# Nanobody substitutions against bacterial ribosome hibernation promoting factor

The target is bacterial ribosome hibernation promoting factor.

Target sequence: MQINLSGHHVELTDAIRNIANEKFQKIASHYPHLDSVDVYLTVEKHEQKVEATTQYRGATLAVQSSKTDLYAAIGDSVRKLESALSHRKGITKANLHEKPILEQPEEAIEEEPEYKGA

Starting nanobody, numbered sequentially rather than by an antibody scheme: QVQLQESGGGLVQAGGSLRLSCAASGSISSKSSMGWYRQAPGKEREFVAGITGNGRTYYADSVKGRFTISRDNAKNTVYLQMNSLKPEDTAVYYCAVNLRGGGLFFLRDADNYDYWGQGTQVTVSS

The two are predicted to dock like this:
């Protein structure tokens, strides 16, 4: 699984690259068919923002996190992306009744391509 | 130094279709994101649709399923196919480009766009 890391207003050091790669590669153990994850890092004021985007089962999934610590933002983005992947995977399964929501509300995008009707 | 020129606006009856085009002149990288915004009289400019450099799309809920954004990277052009038009779609439509790109969440924030077109009027009569 390829991790495409991009920075805006932040220098991508080897330490940042290594942590992002390590954390996002853990997703591959549960989702071995993912080709890539796009990871966008931005620093605005005192916020560390991370967006992670991938394609899974015919949809584009995107999540974002904002924390005061970059490593926390990366970790939270991994958790949110795993949640979005799990939701997409289980949409047609027994996911629908069981779960009292213990999860925090997810700020996620799930978009299917619009180029065909079927 | 990017200039954006919208075209394809006009008057159309409700239920009709229009296709907007926006050509960018100047240097645009393949990472650039492009978007469509609209502003009706007396309202704030609002996000309509956006597309990332690698072709990922995001739509406002009010247009999802009716509008389709696409791009031609060789021509630095973004398109908005608008079907099943309603009177509430009446607005000036603006094209915008974010030279640095980003993911889907960055498409819907107007502050992330570096250059804006002059706008094209779309009027939907009932």
């Amino acid at each position: 699984m390829q991790i495409n890391l991009s920075g805006h207003h932040v220098e991508l050091t080897d330490a940042i690259r290594n942590i992002a790669n390590e954390k996002f590669q853990k997703i591959a153990s549960h989702y071995p068919h993912l080709d890539s994850v796009d990871v966008y890092l931005t620093v605005e004021k005192h916020e560390q923002k991370v967006e992670a985007t991938t394609q899974y089962r015919g949809a584009t999934l995107a999540v974002q996190s904002s924390k005061t610590d970059l490593y926390a933002a990366i970790g939270d983005s991994v958790r949110k992306l795993e949640s979005a992947l799990s939701h997409r995977k289980g949409i047609t399964k027994a996911n629908l009744h069981e779960k009292p929501i213990l999860e925090q509300p997810e700020e996620a995008i799930e978009e299917e391509p619009e180029y065909k009707g079927a | 130094q990017v200039q954006l020129q919208e075209s394809g606006g006009g008057l159309v009856q409700a239920g009709g279709s229009l296709r907007l085009s926006c050509a960018a002149s100047g240097s645009i990288s393949s990472k650039s994101s492009m978007g469509w915004y609209r502003q009706a009289p007396g309202k704030e400019r609002e996000f309509v649709a956006g597309i990332t450099g690698n072709g990922r799309t995001y739509y406002a809920d009010s247009v999802k399923g009716r509008f389709t954004i696409s791009r031609d990277n060789a021509k630095n052009t973004v398109y908005l196919q608008m079907n099943s038009l309603k009177p509430e779609d009446t607005a000036v439509y603006y094209c915008a480009v974010n030279l640095r790109g980003g993911g889907l969440f960055f498409l819907r924030d107007a502050d992330n766009y570096d250059y804006w077109g002059q706008g094209t009027q779309v009027t939907v009569s009932s």

All structures and outcomes here are computed, so every change in binding is a prediction rather than a measurement.

## Step 1: F105→V

F105→V, in the binder's CDR3, gives a predicted loss against the starting design. Valine replaces a broad aromatic ring with a short, branched side chain that offers less surface for packing. Neither version can be placed reliably on the target, so no particular contact explains the drop.

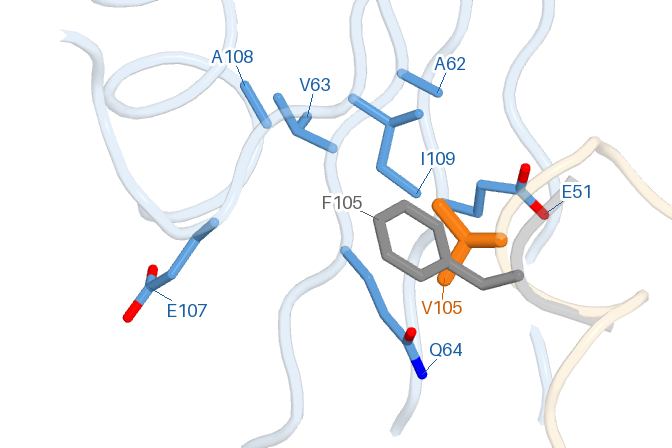
F105→V near target E51, A62, V63, Q64 and I109, with the old side chain in gray, the new one in orange and target residues in blue. Dashes in these pictures mark polar contacts in a single prediction; the text counts only contacts that most of the models share.

## Step 2: G103→R

With G103→R, also in CDR3, the design ranks lower than the start. Arginine adds bulk and positive charge while reducing the backbone's freedom. Any of these could matter, but the binding mode is uncertain both before and after the substitution.

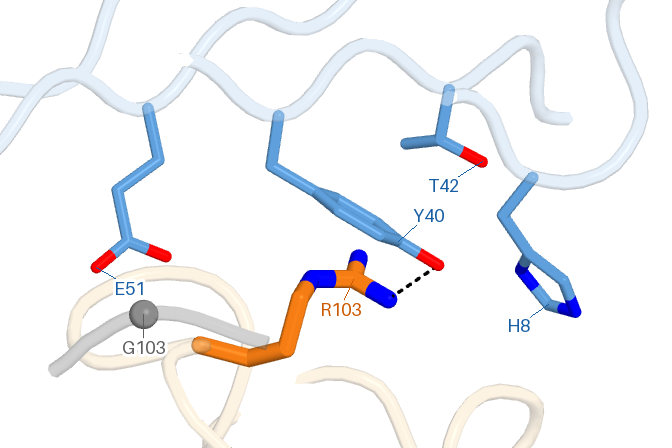
G103→R, shown with target H8, Y40, T42 and E51.

## Step 3: F105→L

F105→L makes a poorer predicted binder, and the start remains the best design so far. Leucine is closer to phenylalanine in size than valine is, so hydrophobicity alone may not be enough here. There is still no dependable model of the complex to check that against.

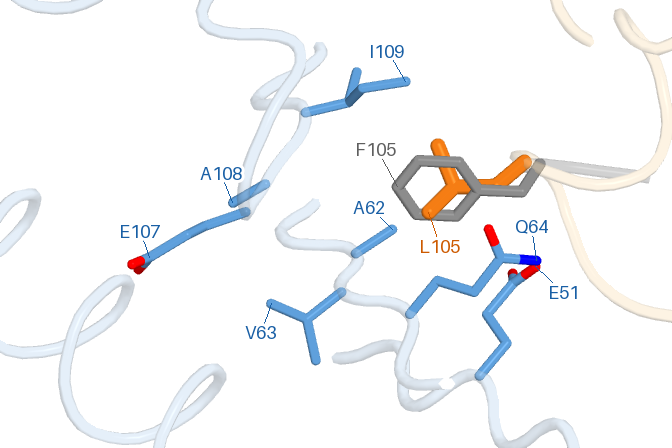
F105→L beside target E51, A62, V63, Q64 and I109.

## Step 4: L104→Y

L104→Y in CDR3 brings a predicted gain and is carried forward. The leucine version has no settled placement, whereas Y104 packs against target A62, I109 and E111 and makes a backbone hydrogen bond to target E51. All of these lie in strands.

The hydrogen bond does not itself require tyrosine. More plausibly, the flat ring with its polar tip suits this partly hydrophobic, partly charged patch and helps seat the loop.

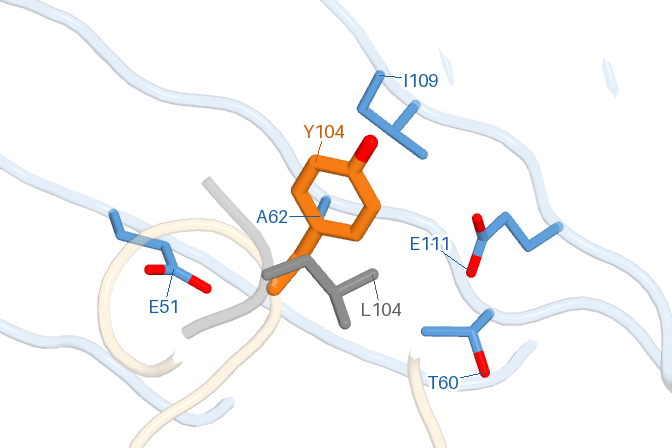
L104→Y among target E51, T60, A62, I109 and E111.

## Step 5: G103→Y

G103→Y ranks far lower than the best design so far, which now carries Y104. The binder's glycine only grazes target Y40 and E51, and with tyrosine the complex is no longer well defined. There may be little room for a ring, or the loop may need a shape that glycine adopts more easily.

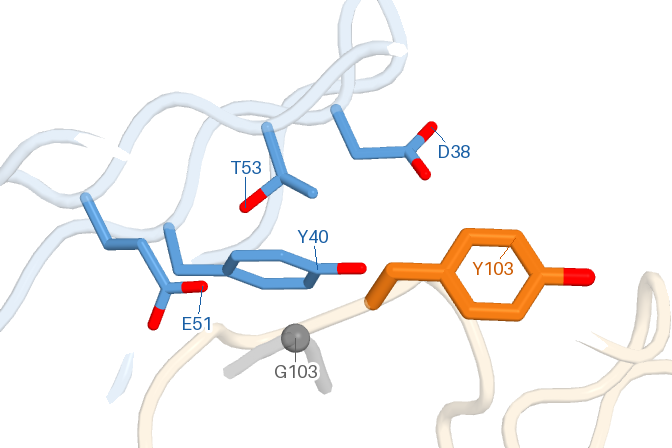
G103→Y laid onto the earlier design's pose, with target D38, Y40, E51 and T53.

## Step 6: F105→M

A large predicted loss follows F105→M. The binder's F105 lies against target E51, A62, V63, Q64 and I109, with a backbone hydrogen bond to E51. The methionine variant has no reliable placement. Together with valine and leucine, this suggests that the broad, rigid ring covers the strand surface in a way these other hydrophobic side chains cannot.

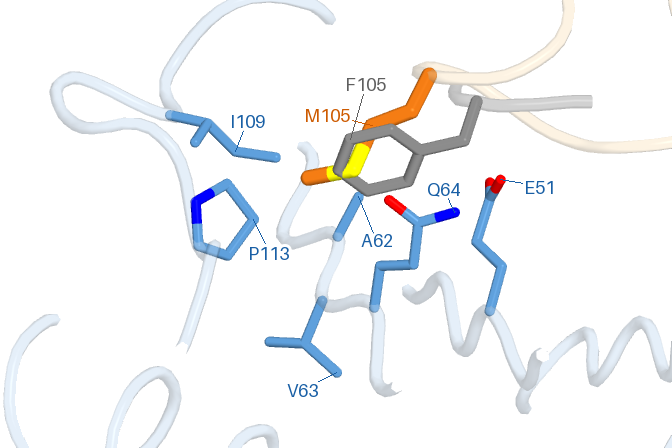
F105→M with target E51, A62, V63, Q64 and I109.

## Step 7: T57→R/R108→K

Pairing T57→R in CDR2 with R108→K in CDR3 yields a poorer predicted binder. Beforehand, binder T57 just brushes target E111 and binder R108 has no consistent partner. Afterwards, the binding mode is uncertain. An extra positive charge near a glutamate might look useful, but the pair brings no benefit, and the sparse contacts do not show which substitution is responsible.

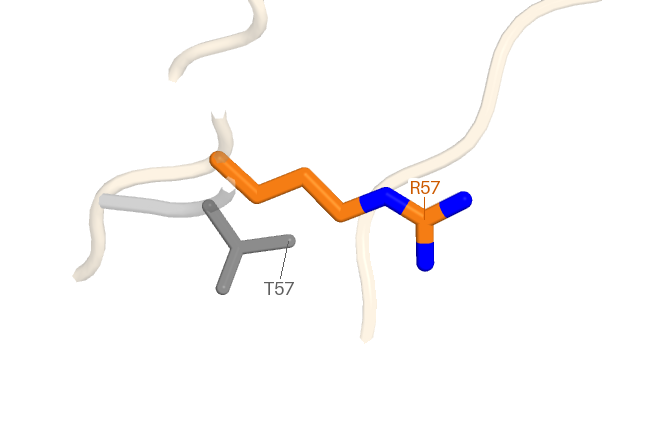
T57→R, with no target residue close enough to be drawn.

## Step 8: G103→P

G103→P causes a large predicted loss. Glycine's light contacts with target Y40 and E51 give way to a complex that cannot be modelled with confidence. Proline restricts the backbone and removes its amide hydrogen. Since arginine and tyrosine also lose here, the shared cause is probably the removal of glycine's small size or flexibility.

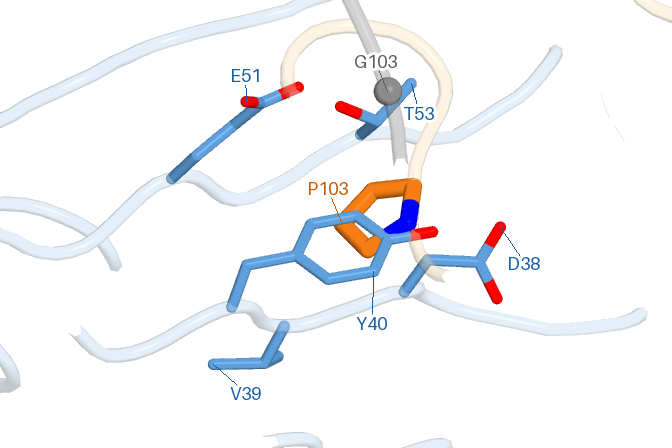
G103→P overlaid on the earlier design's pose, near target D38, V39, Y40, E51 and T53.

## Step 9: G102→R

The design ranks far lower with G102→R. This CDR3 glycine has only marginal contact with target Y40, and the arginine variant finds no clear position on the target. With so little direct contact to lose, a likelier explanation is that the long, charged side chain crowds or reshapes the loop.

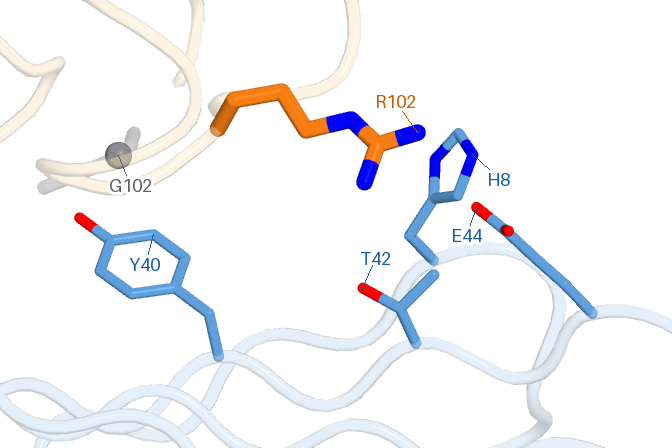
G102→R alongside target H8, Y40, T42 and E44.

## Step 10: Y58→P/R108→Y

Y58→P/R108→Y, in CDR2 and CDR3 respectively, is a much poorer predicted binder. Binder Y58 skims target T53, T60 and E111, while binder R108 makes no lasting contact. The variant's placement is too uncertain to assign new contacts. Proline could distort the CDR2 backbone, but its effect cannot be separated from that of replacing the arginine.

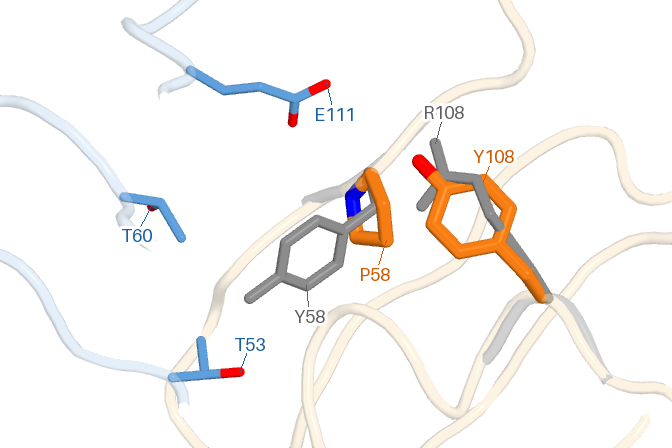
Y58→P/R108→Y laid onto the earlier design's pose, with target T53, T60 and E111.

## Step 11: R108→N

R108→N alone produces a large predicted loss. The arginine has no stable target partner in the best design so far, yet the asparagine variant loses a defined binding mode. The contacts do not explain this. Arginine might support the loop's shape, or its charge might favor an approach to acidic target residues.

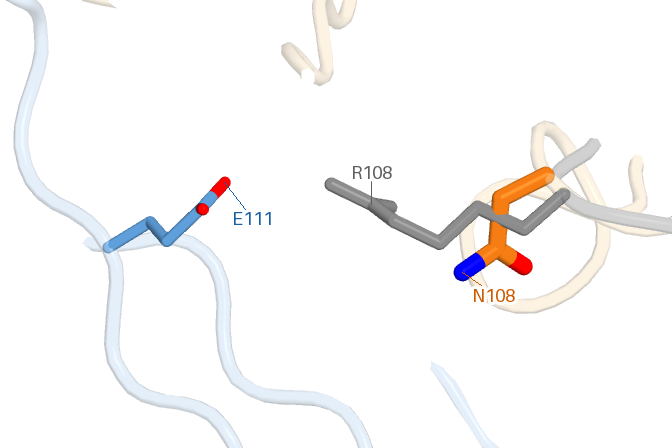
R108→N superimposed on the earlier design's pose, with target E111.

## Step 12: Y104→E/F105→M

Y104→E/F105→M ranks far lower. The binder's neighboring aromatic residues both pack against target A62 and I109 and form backbone hydrogen bonds to target E51. Without them, no credible placement emerges.

Glutamate could be repelled by target E51 and E111. However, F105→M already gives a large predicted loss on its own, so this step says little about Y104→E itself.

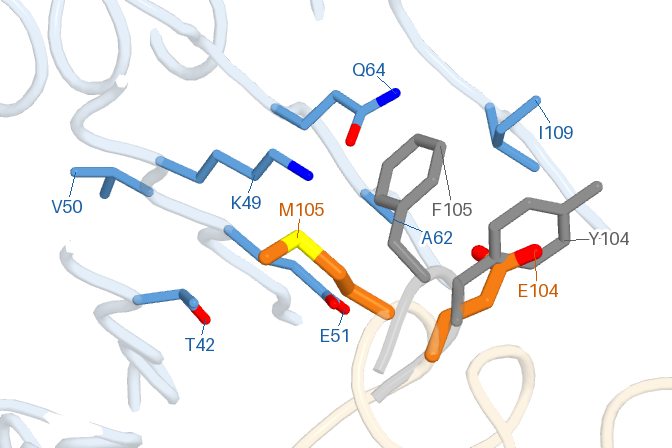
Y104→E/F105→M laid onto the earlier design's pose, near target K49, E51, A62, Q64 and I109.

## Step 13: Y58→F/F106→I

Y58→F/F106→I gives a large predicted gain and becomes the best design so far. In CDR2, Y58's glancing contacts with target T53, T60 and E111 become firmer packing of F58 against T60. In CDR3, I106 keeps the packing against target Y40 and the backbone hydrogen bond to target E51, but gives up F106's contact with target L41.

Elsewhere, binder N54 gains a hydrogen bond to target D38, and binder G101 gains a backbone hydrogen bond to target H8. Removing a hydroxyl and trimming a bulky side chain may let the loops settle more closely onto the strands. Neither substitution is tested alone, so the credit belongs to the pair.

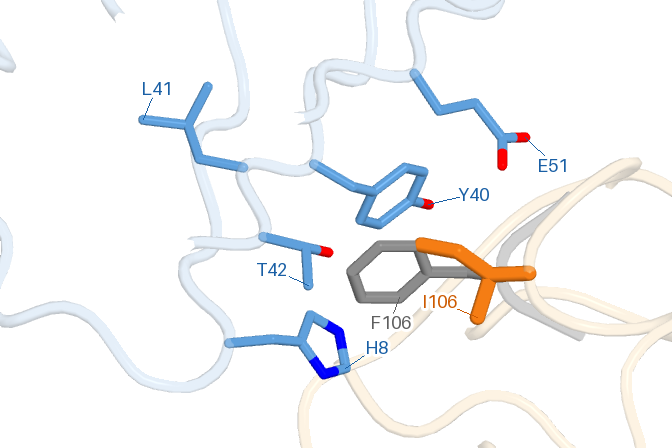
F106→I with target H8, Y40, L41, T42 and E51.

## Step 14: G101→R

On this updated design, G101→R in CDR3 makes a much poorer predicted binder. The glycine forms a backbone hydrogen bond to target H8, while the arginine variant cannot be positioned reliably. Such a bond needs a close approach, which a large side chain could obstruct.

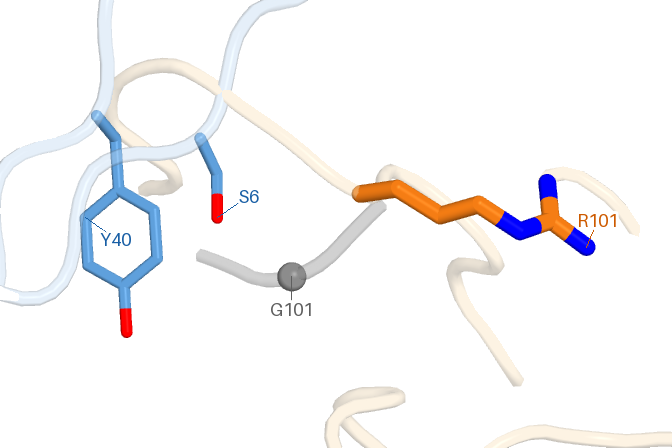
G101→R overlaid on the earlier design's pose, beside target S6 and Y40.

## Step 15: G101→L

G101→L results in a large predicted loss. The arrangement that includes glycine's backbone bond to target H8 again gives way to an uncertain one. Leucine is neutral, so charge cannot account for both results at this position. Added bulk or reduced backbone freedom could.

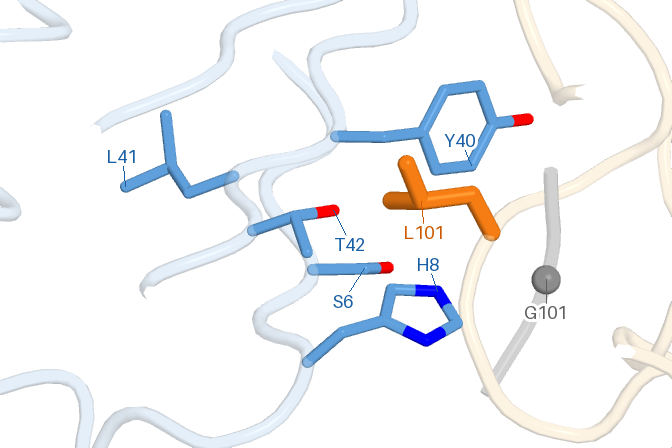
G101→L laid onto the earlier design's pose, with target S6, H8, Y40, L41 and T42.

## Step 16: R100→I

R100→I in CDR3 ranks higher and is kept. The binder's arginine makes a backbone hydrogen bond to target S6 and rests against target H8. Isoleucine lacks the S6 bond but packs against target G7 as well as H8. A compact hydrophobic side chain seems to fit this stretch of strand well enough to outweigh the lost hydrogen bond.

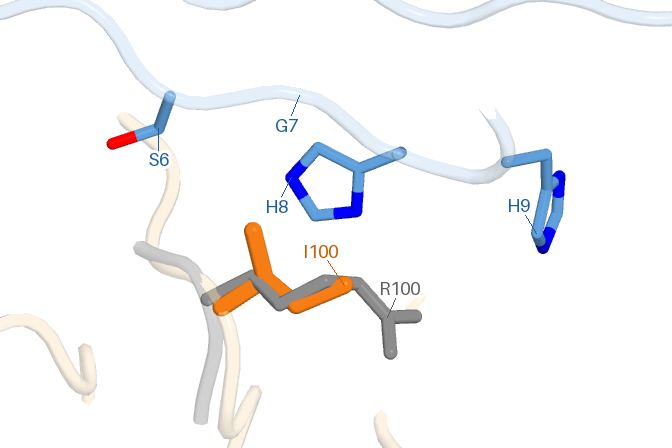
R100→I next to target S6, G7, H8 and H9.

## Step 17: N54→G/F105→N

N54→G/F105→N, spanning CDR2 and CDR3, brings a large predicted loss. Binder N54 hydrogen-bonds to target D38, and binder F105 covers the patch around target A62, V63 and I109 while making a backbone bond to target E51. The variant has no well-defined interface.

Glycine removes a hydrogen-bonding side chain, and asparagine puts a small polar group in place of the ring. The result fits the earlier sensitivity of F105, though either substitution could contribute.

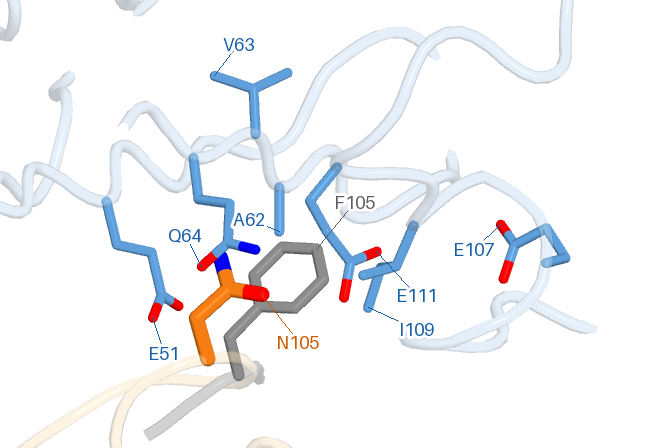
F105→N among target E51, A62, V63, Q64 and I109.

## Step 18: G101→Q

With G101→Q, the design ranks far lower. Glycine's backbone bond to target H8 can no longer be assigned, because the variant's placement is unreliable. Charged, hydrophobic and neutral polar replacements all lose here, which points to a need for glycine's size or flexibility.

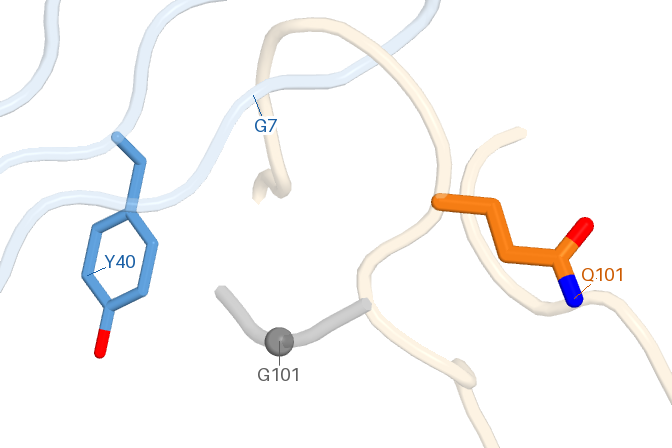
G101→Q superimposed on the earlier design's pose, with target G7 and Y40.

## The resulting design: Y58→F/R100→I/L104→Y/F106→I

The best design overall comes from step 16 and includes the substitutions kept at steps 4 and 13. It is a far better predicted binder than the start, and its interface is modelled with moderate confidence.

Final sequence: QVQLQESGGGLVQAGGSLRLSCAASGSISSKSSMGWYRQAPGKEREFVAGITGNGRTFYADSVKGRFTISRDNAKNTVYLQMNSLKPEDTAVYYCAVNLIGGGYFILRDADNYDYWGQGTQVTVSS

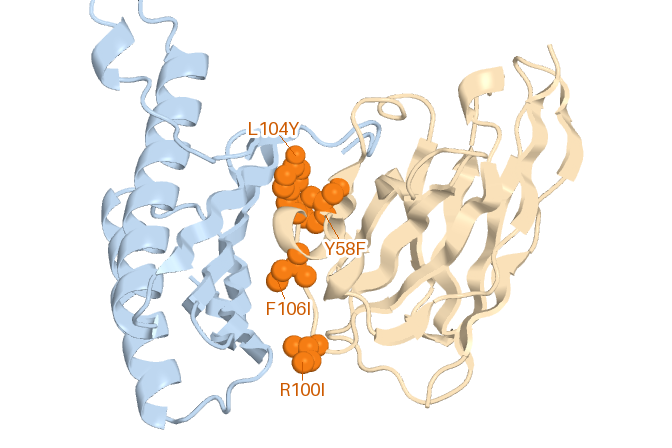
The whole final complex, with the target in pale blue, the binder in pale orange and the side chains that differ from the start as orange spheres.

## What this target wants from a binder

The predictions favor a CDR3 that lies closely against the target's strands, with binder residues 103 to 106 making backbone hydrogen bonds to target E51. Aromatic side chains suit the middle of this stretch: binder Y104 covers target A62, I109 and E111, and binder F105 extends over target V63 and Q64. Compact hydrophobic residues flank them, with binder I100 against target G7 and H8 and binder I106 against target Y40. The evidence for I106 is shared with binder F58, which packs against target T60.

Polar and positive side chains complement the target's acidic residues. In the final model, binder N54 hydrogen-bonds to target D38. Binder R56 forms a salt bridge with that same aspartate, hydrogen-bonds to target S36 and packs against target T54. The binder's framework K64 and CDR3 R108 both form salt bridges with target E111. Of these binder residues, only R108 is tested alone, and the result favors keeping it.

The predictions also favor leaving the binder's G101, G102 and G103 intact. They argue against adding bulk or rigidity to that glycine run, and against trading the F105 ring for a nonaromatic side chain, even a hydrophobic one.